# A minibinder against a bacterial putative metallo-beta-lactamase family protein

The surface covered by this binder ran from the target's N-terminal strand, across loops bearing acidic residues, to a helix with both polar and hydrophobic side chains. It belonged to a putative metallo-beta-lactamase family protein from bacteria.

The target sequence: MMFSGDLIEYHSACYCGDAYLREWPSTLNEILSFNPKAIAPGRGDALKGTATVREAIAMTRDFVGSLYGAAEMSAAKGRSLKESMAATREVMDPKFSSFAIYEHCLPFNVSRAYDEASGIDEPVIWTAERDREMWARLQGEAS

The starting binder, 94 residues long: SPPWRELFGTDLRETPDGPHFEAYVRVNGEVRRVVIENQRASLTPATEAEARAFARRVAGEPRRVAFLIDEERRTITLFPNTARRNFKTYRYPP

Predicted starting complex, target first:
């Protein structure tokens, strides 16, 4: 029996503000190797049956892969955080904008994905100061 | 009627001696307490009142920790918060 916490979401955005995005797909593969018949996700009702569990894992993989892939492209092109947000929305909004908490997670998700794609391997603790700094960068201040 | 499966909450603290993990779950209609401490695991009966009290205590925790219970093998596999790339399996007594 799997209690997936924040590692598997189903029709809900993943929170990635403290994530290891490059490693997340490998962690999902490890969970699959246990062949769970059901999961209790971090949000919503329990998911029952191997097919639904695999669907949730595939959905999570697509979410985190899309997020990090957009961030990699932005880093490679030398984009600012503001530009990375816009580019990420082009990829993710069509697929995920209807997911629960998508908009609430997105600034933190984009910021962390951009940092990791830029070589910051360890998540940085979110302080009030770091939060203000992120919002300034998203407005185009201090690229 | 109570759900067949439920997560009441998780609490994970990394310590020099390993993870200190606590959770309350409902599995097959029964409330259970999960503990990992000092490299040892337990899965023991609990009451709904205890689980609800725990849920209130950990409502402010920033994240729900992932773990897997295998009752056939009597193992708990923990995916620690900061080590999502790593997992560890702990055996618990009958």
């Amino acid at each position: 029996m799997m209690f997936s916490g924040d590692l598997i979401e189903y029709h809900s955005a993943c929170y990635c503000g403290d994530a290891y995005l490059r490693e997340w797909p490998s962690t999902l593969n490890e969970i699959l190797s246990f062949n769970p018949k059901a999961i209790a996700p971090g949000r919503g009702d329990a998911l029952k049956g191997t097919a639904t569990v695999r669907e949730a894992i595939a959905m999570t993989r697509d979410f985190v892969g899309s997020l990090y892939g957009a961030a990699e492209m932005s880093a490679a092109k030398g984009r600012s955080l503001k530009e990375s947000m816009a580019a990420t929305r082009e990829v993710m909004d069509p697929k995920f904008s209807s997911f629960a908490i998508y908009e609430h997670c997105l600034p933190f998700n984009v910021s962390r994905a951009y940092d990791e794609a830029s070589g910051i391997d360890e998540p940085v603790i979110w302080t009030a100061e770091r939060d203000r700094e992120m919002w300034a960068r998203l407005q185009g201040e201090a690229s | 009627s109570p759900p067949w499966r439920e997560l009441f909450g998780t609490d994970l603290r990394e310590t020099p001696d390993g993870p200190h993990f606590e959770a309350y779950v409902r599995v097959n209609g029964e409330v259970r307490r999960v503990v990992i401490e000092n490299q040892r695991a337990s899965l023991t009966p609990a009451t709904e009142a205890e689980a609800r009290a725990f849920a209130r205590r950990v409502a402010g925790e920033p994240r729900r920790v992932a773990f897997l219970i295998d009752e056939e093998r009597r193992t708990i596999t923990l995916f620690p918060n900061t080590a999502r790339r790593n997992f560890k399996t702990y055996r618990y007594p009958p």

Every structure and change in binding here was a computational prediction, and none was observed in an experiment. Each step edited the incumbent, the best binder so far, and was compared with it.

## The target's N-terminal strand and a nearby loop

We began with N81→D, at a binder loop position with no steady target contact. The edit was predicted to be tolerated, without benefit, so the starting design stayed. The aspartate only grazed target Y20, probably too lightly to matter.

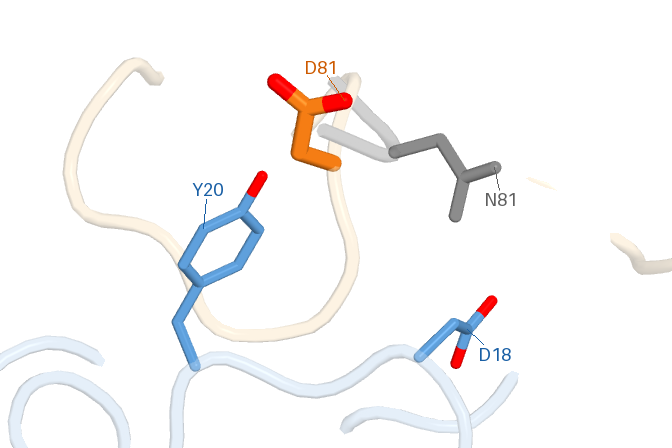
N81→D is shown near target D18 and Y20, with the old side chain gray, the new one orange and target residues blue. Throughout, dashed lines are the polar contacts of just the one model drawn; only those that persist from model to model count as bonds in the text.

Next came F67→M, where a binder strand formed a backbone hydrogen bond with target F3 and rested against that residue. Predicted binding was essentially unchanged, and the edit was dropped. Methionine kept both contacts, suggesting that an aromatic ring was dispensable here.

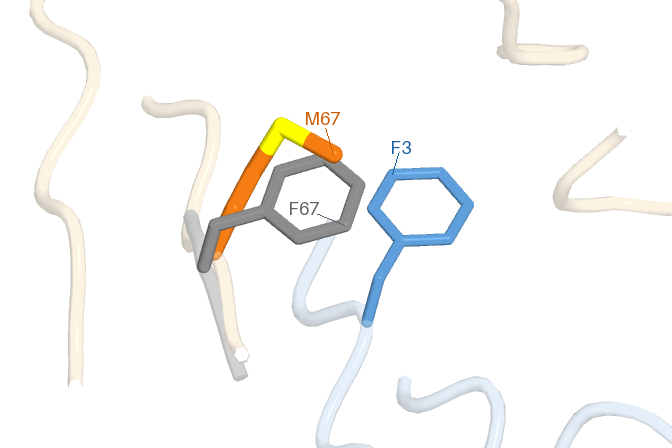
F67→M is shown beside target F3.

The same strand then received A66→Q, F67→L and L68→R. The alanine had touched target S4 and L7, the phenylalanine target F3, and the leucine target M2 and F34. This was predicted to be severely damaging. The binder could no longer be placed with confidence, leaving no contacts to interpret. A charge against hydrophobic residues, or crowding at position 66, might have been responsible.

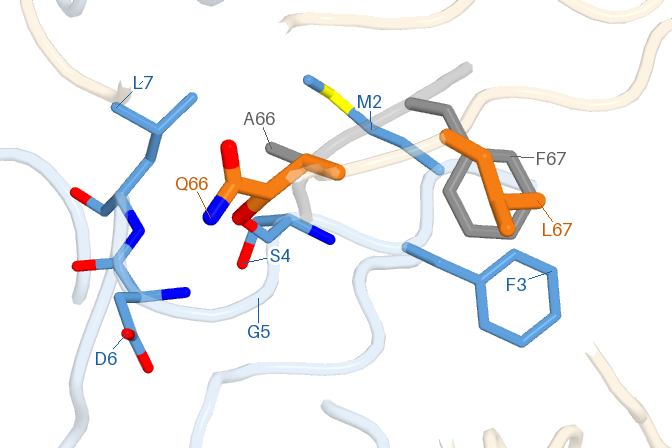
A66→Q and F67→L are shown along target residues M2 to L7.

## Around the loop facing the target helix

The following step was A83→G, at a loop alanine with no lasting contact. The modelled interface improved greatly, and this became the incumbent. Glycine's backbone hydrogen-bonded to target T27 and to the backbone of target W24. Beside it, binder N81 settled against target Y20, while binder T82 met target A19 and bonded to the Y20 backbone. Losing the methyl group probably gave the loop the room or flexibility to sit closer.

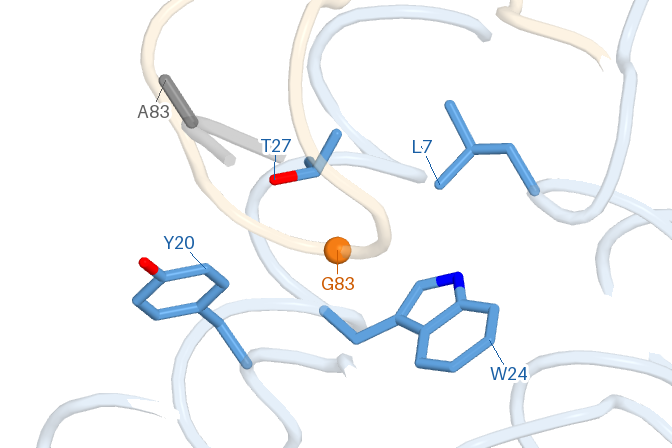
A83→G is shown near target L7, Y20, W24 and T27, with the old binder overlaid on the new pose.

R64→H, G83→I and F87→N came together. The arginine had brushed target G5, D6 and G42, the glycine had held its backbone bonds, and the phenylalanine had leaned on target E30. The variant was predicted to bind more weakly. Histidine's backbone bonded to target D6, but isoleucine lost the glycine's bonds and asparagine scarcely reached target E30. Bulk at position 83 plausibly displaced the loop, although that edit was not isolated.

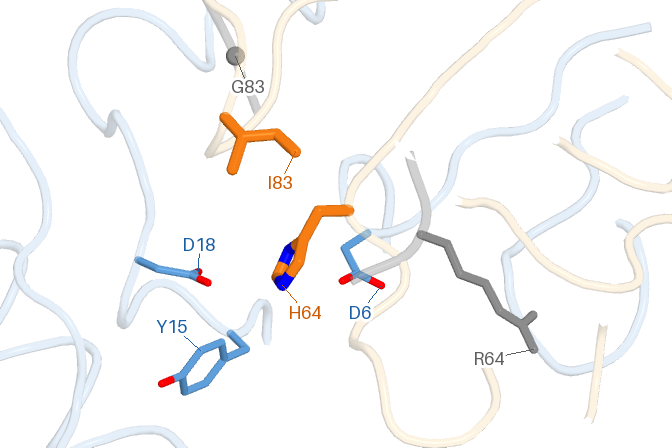
R64→H and G83→I are shown with target D6, Y15 and D18, the old binder superimposed on the new pose.

Then came F79→N, R85→Y and F87→M. Binder F79, on a strand, had nestled among target M2, L7, T27 and I31. Binder R85 had hydrogen-bonded to target E23 and S26 and, like binder F87, touched target E30. The modelled interface deteriorated sharply. Tyrosine and methionine both found helix contacts, but asparagine merely skimmed target L7. Uncovering that hydrophobic patch was one likely cost.

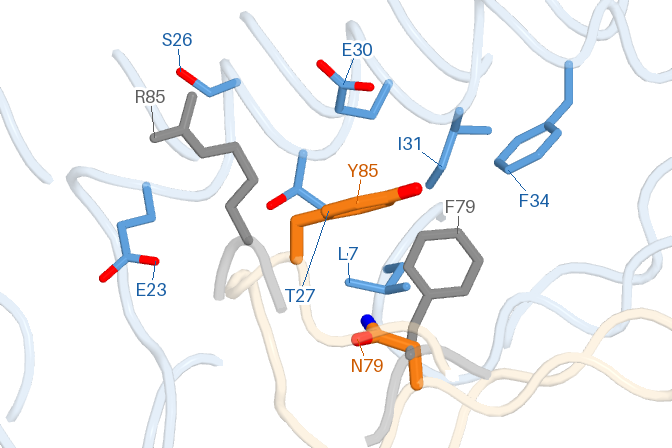
R85→Y and F79→N are shown with target L7 and helix residues including T27, E30 and I31.

Another step combined L43→I, away from the interface, T77→V, just within reach of target F34, and T82→R, where threonine had contacted target A19, Y20 and W24. The set was predicted to be tolerated but no better, and was not kept. Valine lay against target F34, and arginine added salt bridges to target D6 and D18. These extra contacts did not explain the unchanged result.

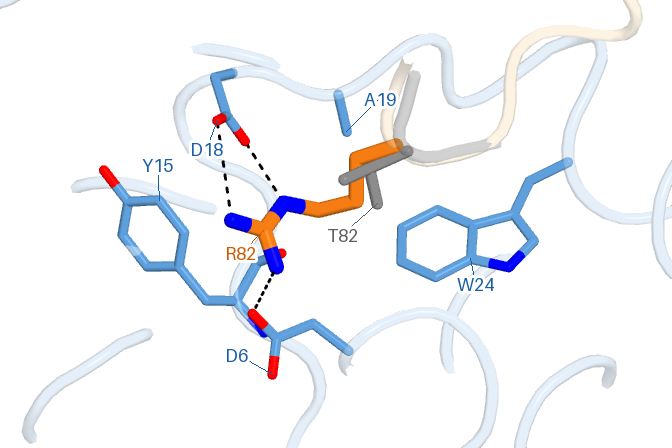
T82→R is shown among target D6, Y15, D18, A19 and W24.

## The binder's two contact loops

V65→P altered a loop residue that lightly touched target F3. It was predicted to be neutral, and the incumbent stood. Proline made the same faint contact, and the loop apparently accommodated its rigid ring.

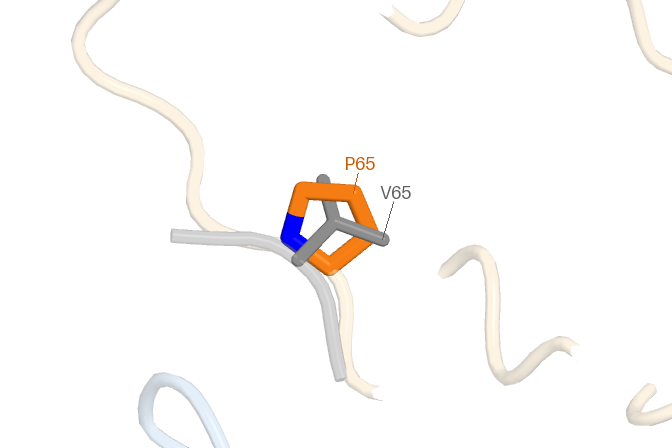
V65→P is shown with no target residue near enough to draw.

That valine was edited again in V65→M, alongside G83→V at the glycine bonded to target W24 and T27. The pair was predicted to weaken binding greatly. Methionine remained peripheral, while valine made no steady contact and binder T82 lost its backbone bond to target Y20. As with alanine and isoleucine, a side chain at position 83 seemed to keep the loop from seating.

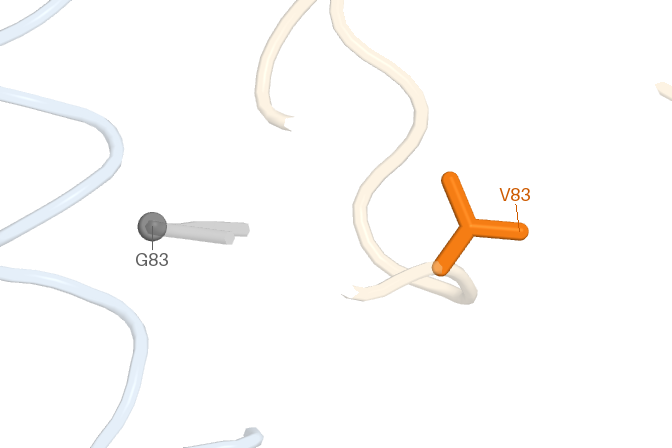
G83→V is shown with the old binder overlaid on the new pose and no target residue within drawing range.

Next were D70→N, at a strand position without a target partner, R85→P, at the arginine contacting target E23, S26 and E30, and F87→L, also against target E30. The modelled interface deteriorated. Leucine preserved its contact, but proline only rested on target E23. Proline has neither a backbone NH nor a polar side chain, so lost hydrogen bonds were a plausible cause.

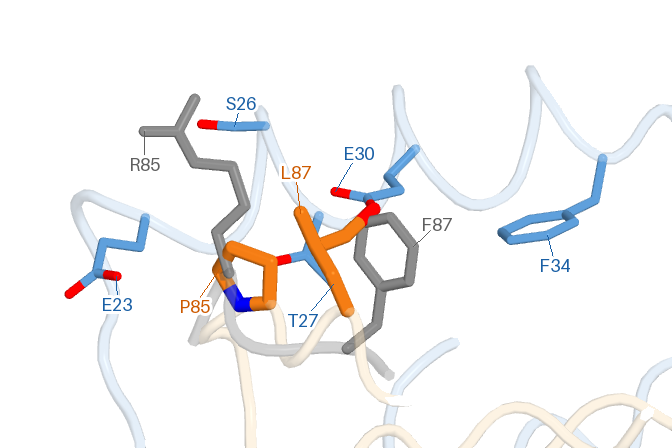
R85→P and F87→L are shown against target E23, S26, T27, E30 and F34.

R64→N, T82→H and R84→V spanned both loops. Binder R64 had been loosely engaged near target D6, and binder T82 had met target A19, Y20 and W24. Binder R84 had hydrogen-bonded to target Y20 and T27 and formed a salt bridge with target E122. The combination was predicted to be damaging. Asparagine stayed marginal and histidine added hydrogen bonds, but valine gave up the salt bridge and the bond to target Y20, which may have outweighed those gains.

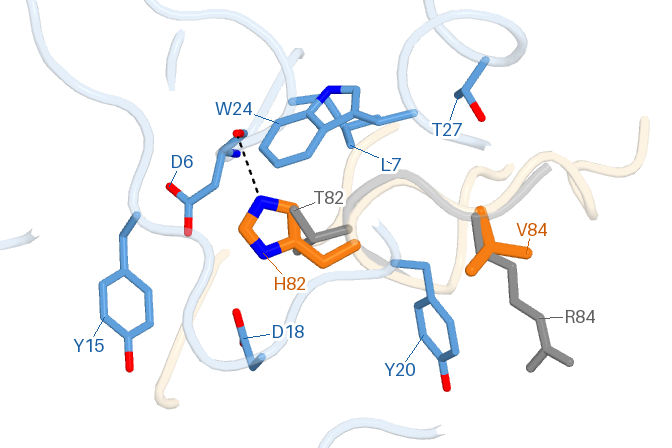
T82→H and R84→V are shown with target residues including D6, D18, Y20, W24 and T27.

## The binder's sheet and adjoining loops

We then came to W4→E, V65→P and A66→G. In the incumbent, the tryptophan had no steady contact, the valine grazed target F3, and the alanine sat against target S4 and L7. This design was predicted to bind much more tightly, and all three edits were carried forward. Glutamate found no partner, and proline and glycine touched the target only lightly. However, binder R64 gained a backbone bond with target D6 and contact with target G5, and binder R5 reached target K48. Glycine may have eased the neighbouring backbone into place. Proline alone had been neutral, but the credit could not be divided further.

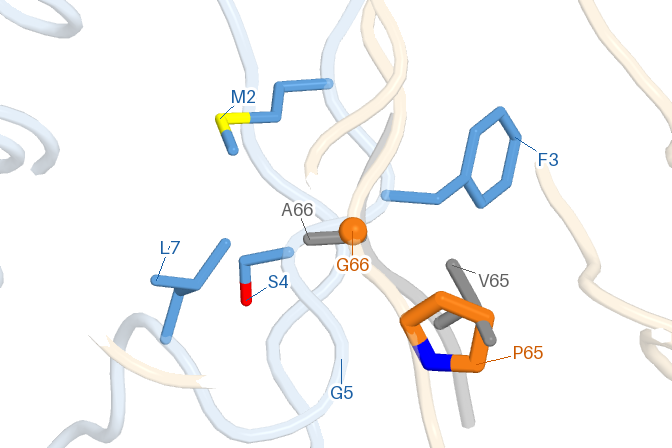
A66→G and V65→P are shown beside target M2, F3, S4, G5 and L7.

V25→M, F79→M and R85→Y followed. The valine had touched target F3, the phenylalanine had covered target M2, L7, T27 and I31, and the arginine's helix contacts now included a salt bridge with target E30. Predicted binding weakened substantially. Binder M25 kept its contact, but binder M79 reached only target M2 and L7. Tyrosine gained a backbone bond to target T27 while losing the salt bridge. A poorer grip on the helix, from either position, seemed likely.

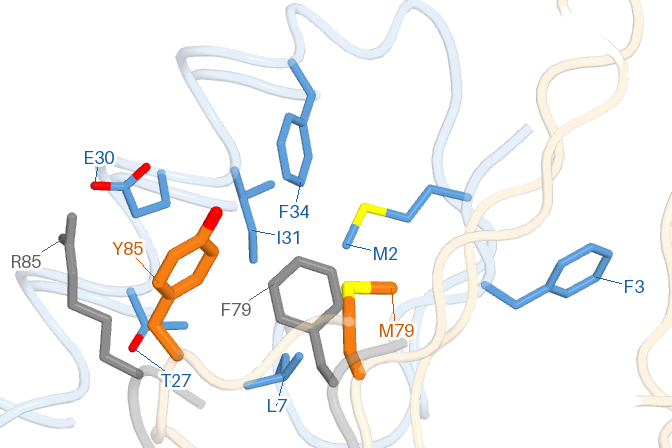
R85→Y and F79→M are shown with target residues including M2, L7, T27, E30 and I31.

The next step joined N38→R, outside the interface, P65→V, in light contact with target F3 and G5, and R85→P, at the arginine bonded to target E23, S26 and E30. It was predicted to be highly damaging. Contacts at positions 38 and 65 were unchanged, whereas proline again retained only a touch on target E23. Suspicion therefore fell on position 85, though reverting position 65 could have contributed.

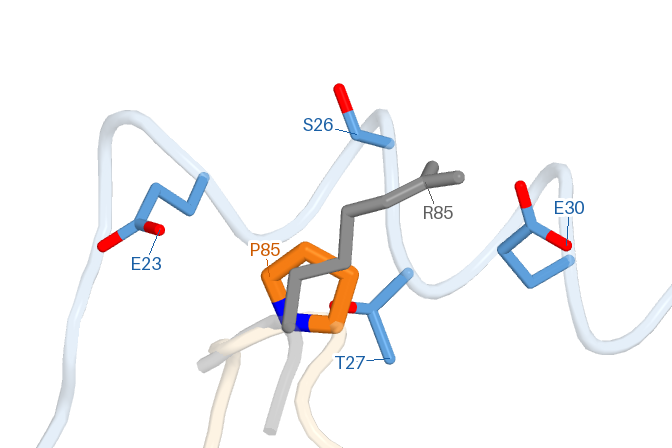
R85→P is shown facing target E23, S26, T27 and E30.

V27→L was then paired with N81→D. The valine, on a strand, had touched target F3, and the asparagine had rested on target Y20. The pair was predicted to be advantageous and gave a new incumbent. Leucine reached target M1 as well as F3, while aspartate stayed against target Y20. Wider hydrophobic coverage was an appealing explanation, but the earlier neutral result for N81→D preceded the loop's rearrangement, so either edit could have helped.

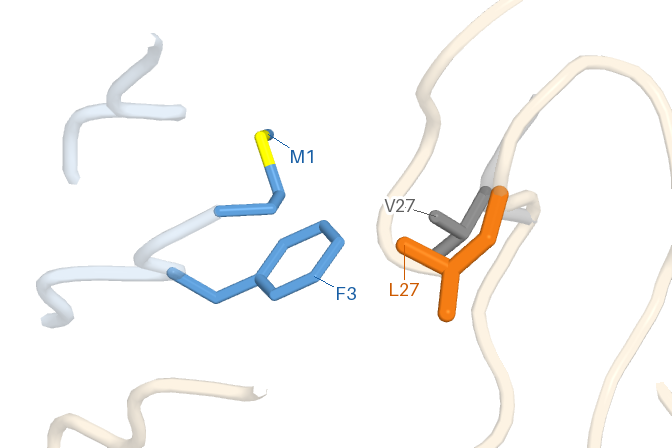
V27→L is shown next to target M1 and F3.

R5→K, R26→D and R64→M were applied to that design. Binder R5 had lain against target M1 and A38, and binder R26 had brushed target F3. Binder R64, though near the positive target R43, had formed a salt bridge with target D6 and a hydrogen bond to target G42. The result was predicted to bind more weakly and was set aside. Lysine and aspartate made no steady contacts. Methionine kept the backbone bond to target D6 but lost arginine's polar side-chain interactions. Losses at either position 5 or 64 could have explained the decline.

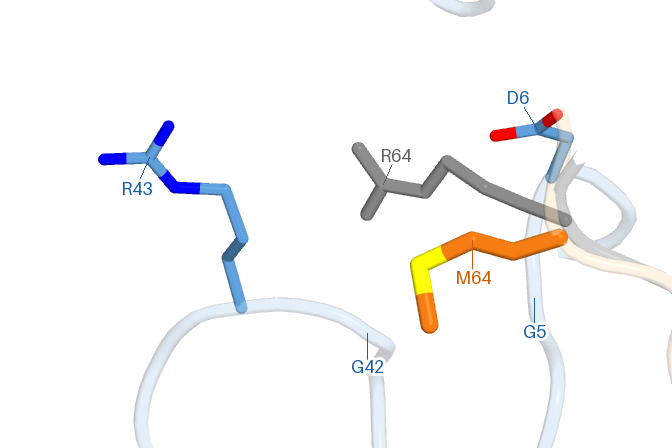
R64→M is shown among target G5, D6, G42 and R43.

## The whole interface

The best design overall carried W4→E, V27→L, V65→P, A66→G, N81→D and A83→G. It was predicted to bind far more tightly than the start, with a confidently modelled interface.

Its sequence: SPPERELFGTDLRETPDGPHFEAYVRLNGEVRRVVIENQRASLTPATEAEARAFARRVAGEPRRPGFLIDEERRTITLFPDTGRRNFKTYRYPP

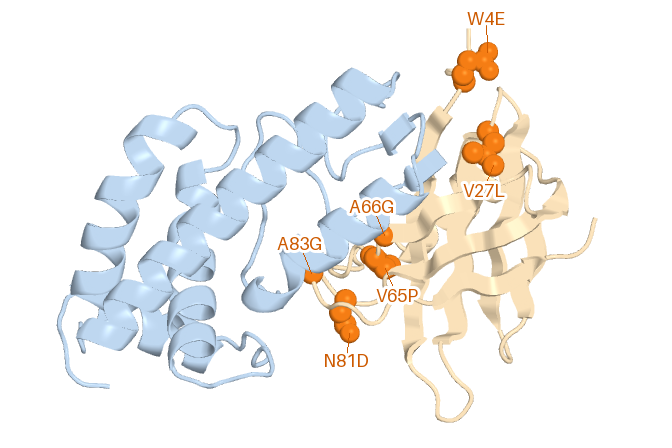
The final complex is shown with the target pale blue, the binder pale orange and side chains differing from the start as orange spheres.

The predictions favored a binder that paired its backbone at positions 67 and 69 with target F3 and M1, and surrounded that pairing with hydrophobic side chains. Binder L7, V25, L27 and F67 gathered around target F3, with methionine also acceptable at 67. Binder L68 covered target M2 and F34, binder F79 bridged target M2 and L7 to the helix, and binder F87 lay along target E30 and F34.

In and beside the loops, they favored glycine at binder position 83, the clearest single lesson, and less certainly at 66. Arginines at binder positions 64, 84 and 85 complemented target D6, E122 and E30, respectively, although added salt bridges at position 82 brought no evident gain. The changes to avoid, judged mostly from combined edits, were any side chain at 83, bulk at 66 together with charge at 68, smaller or polar replacements for F79 and F87, and loss of those three arginines.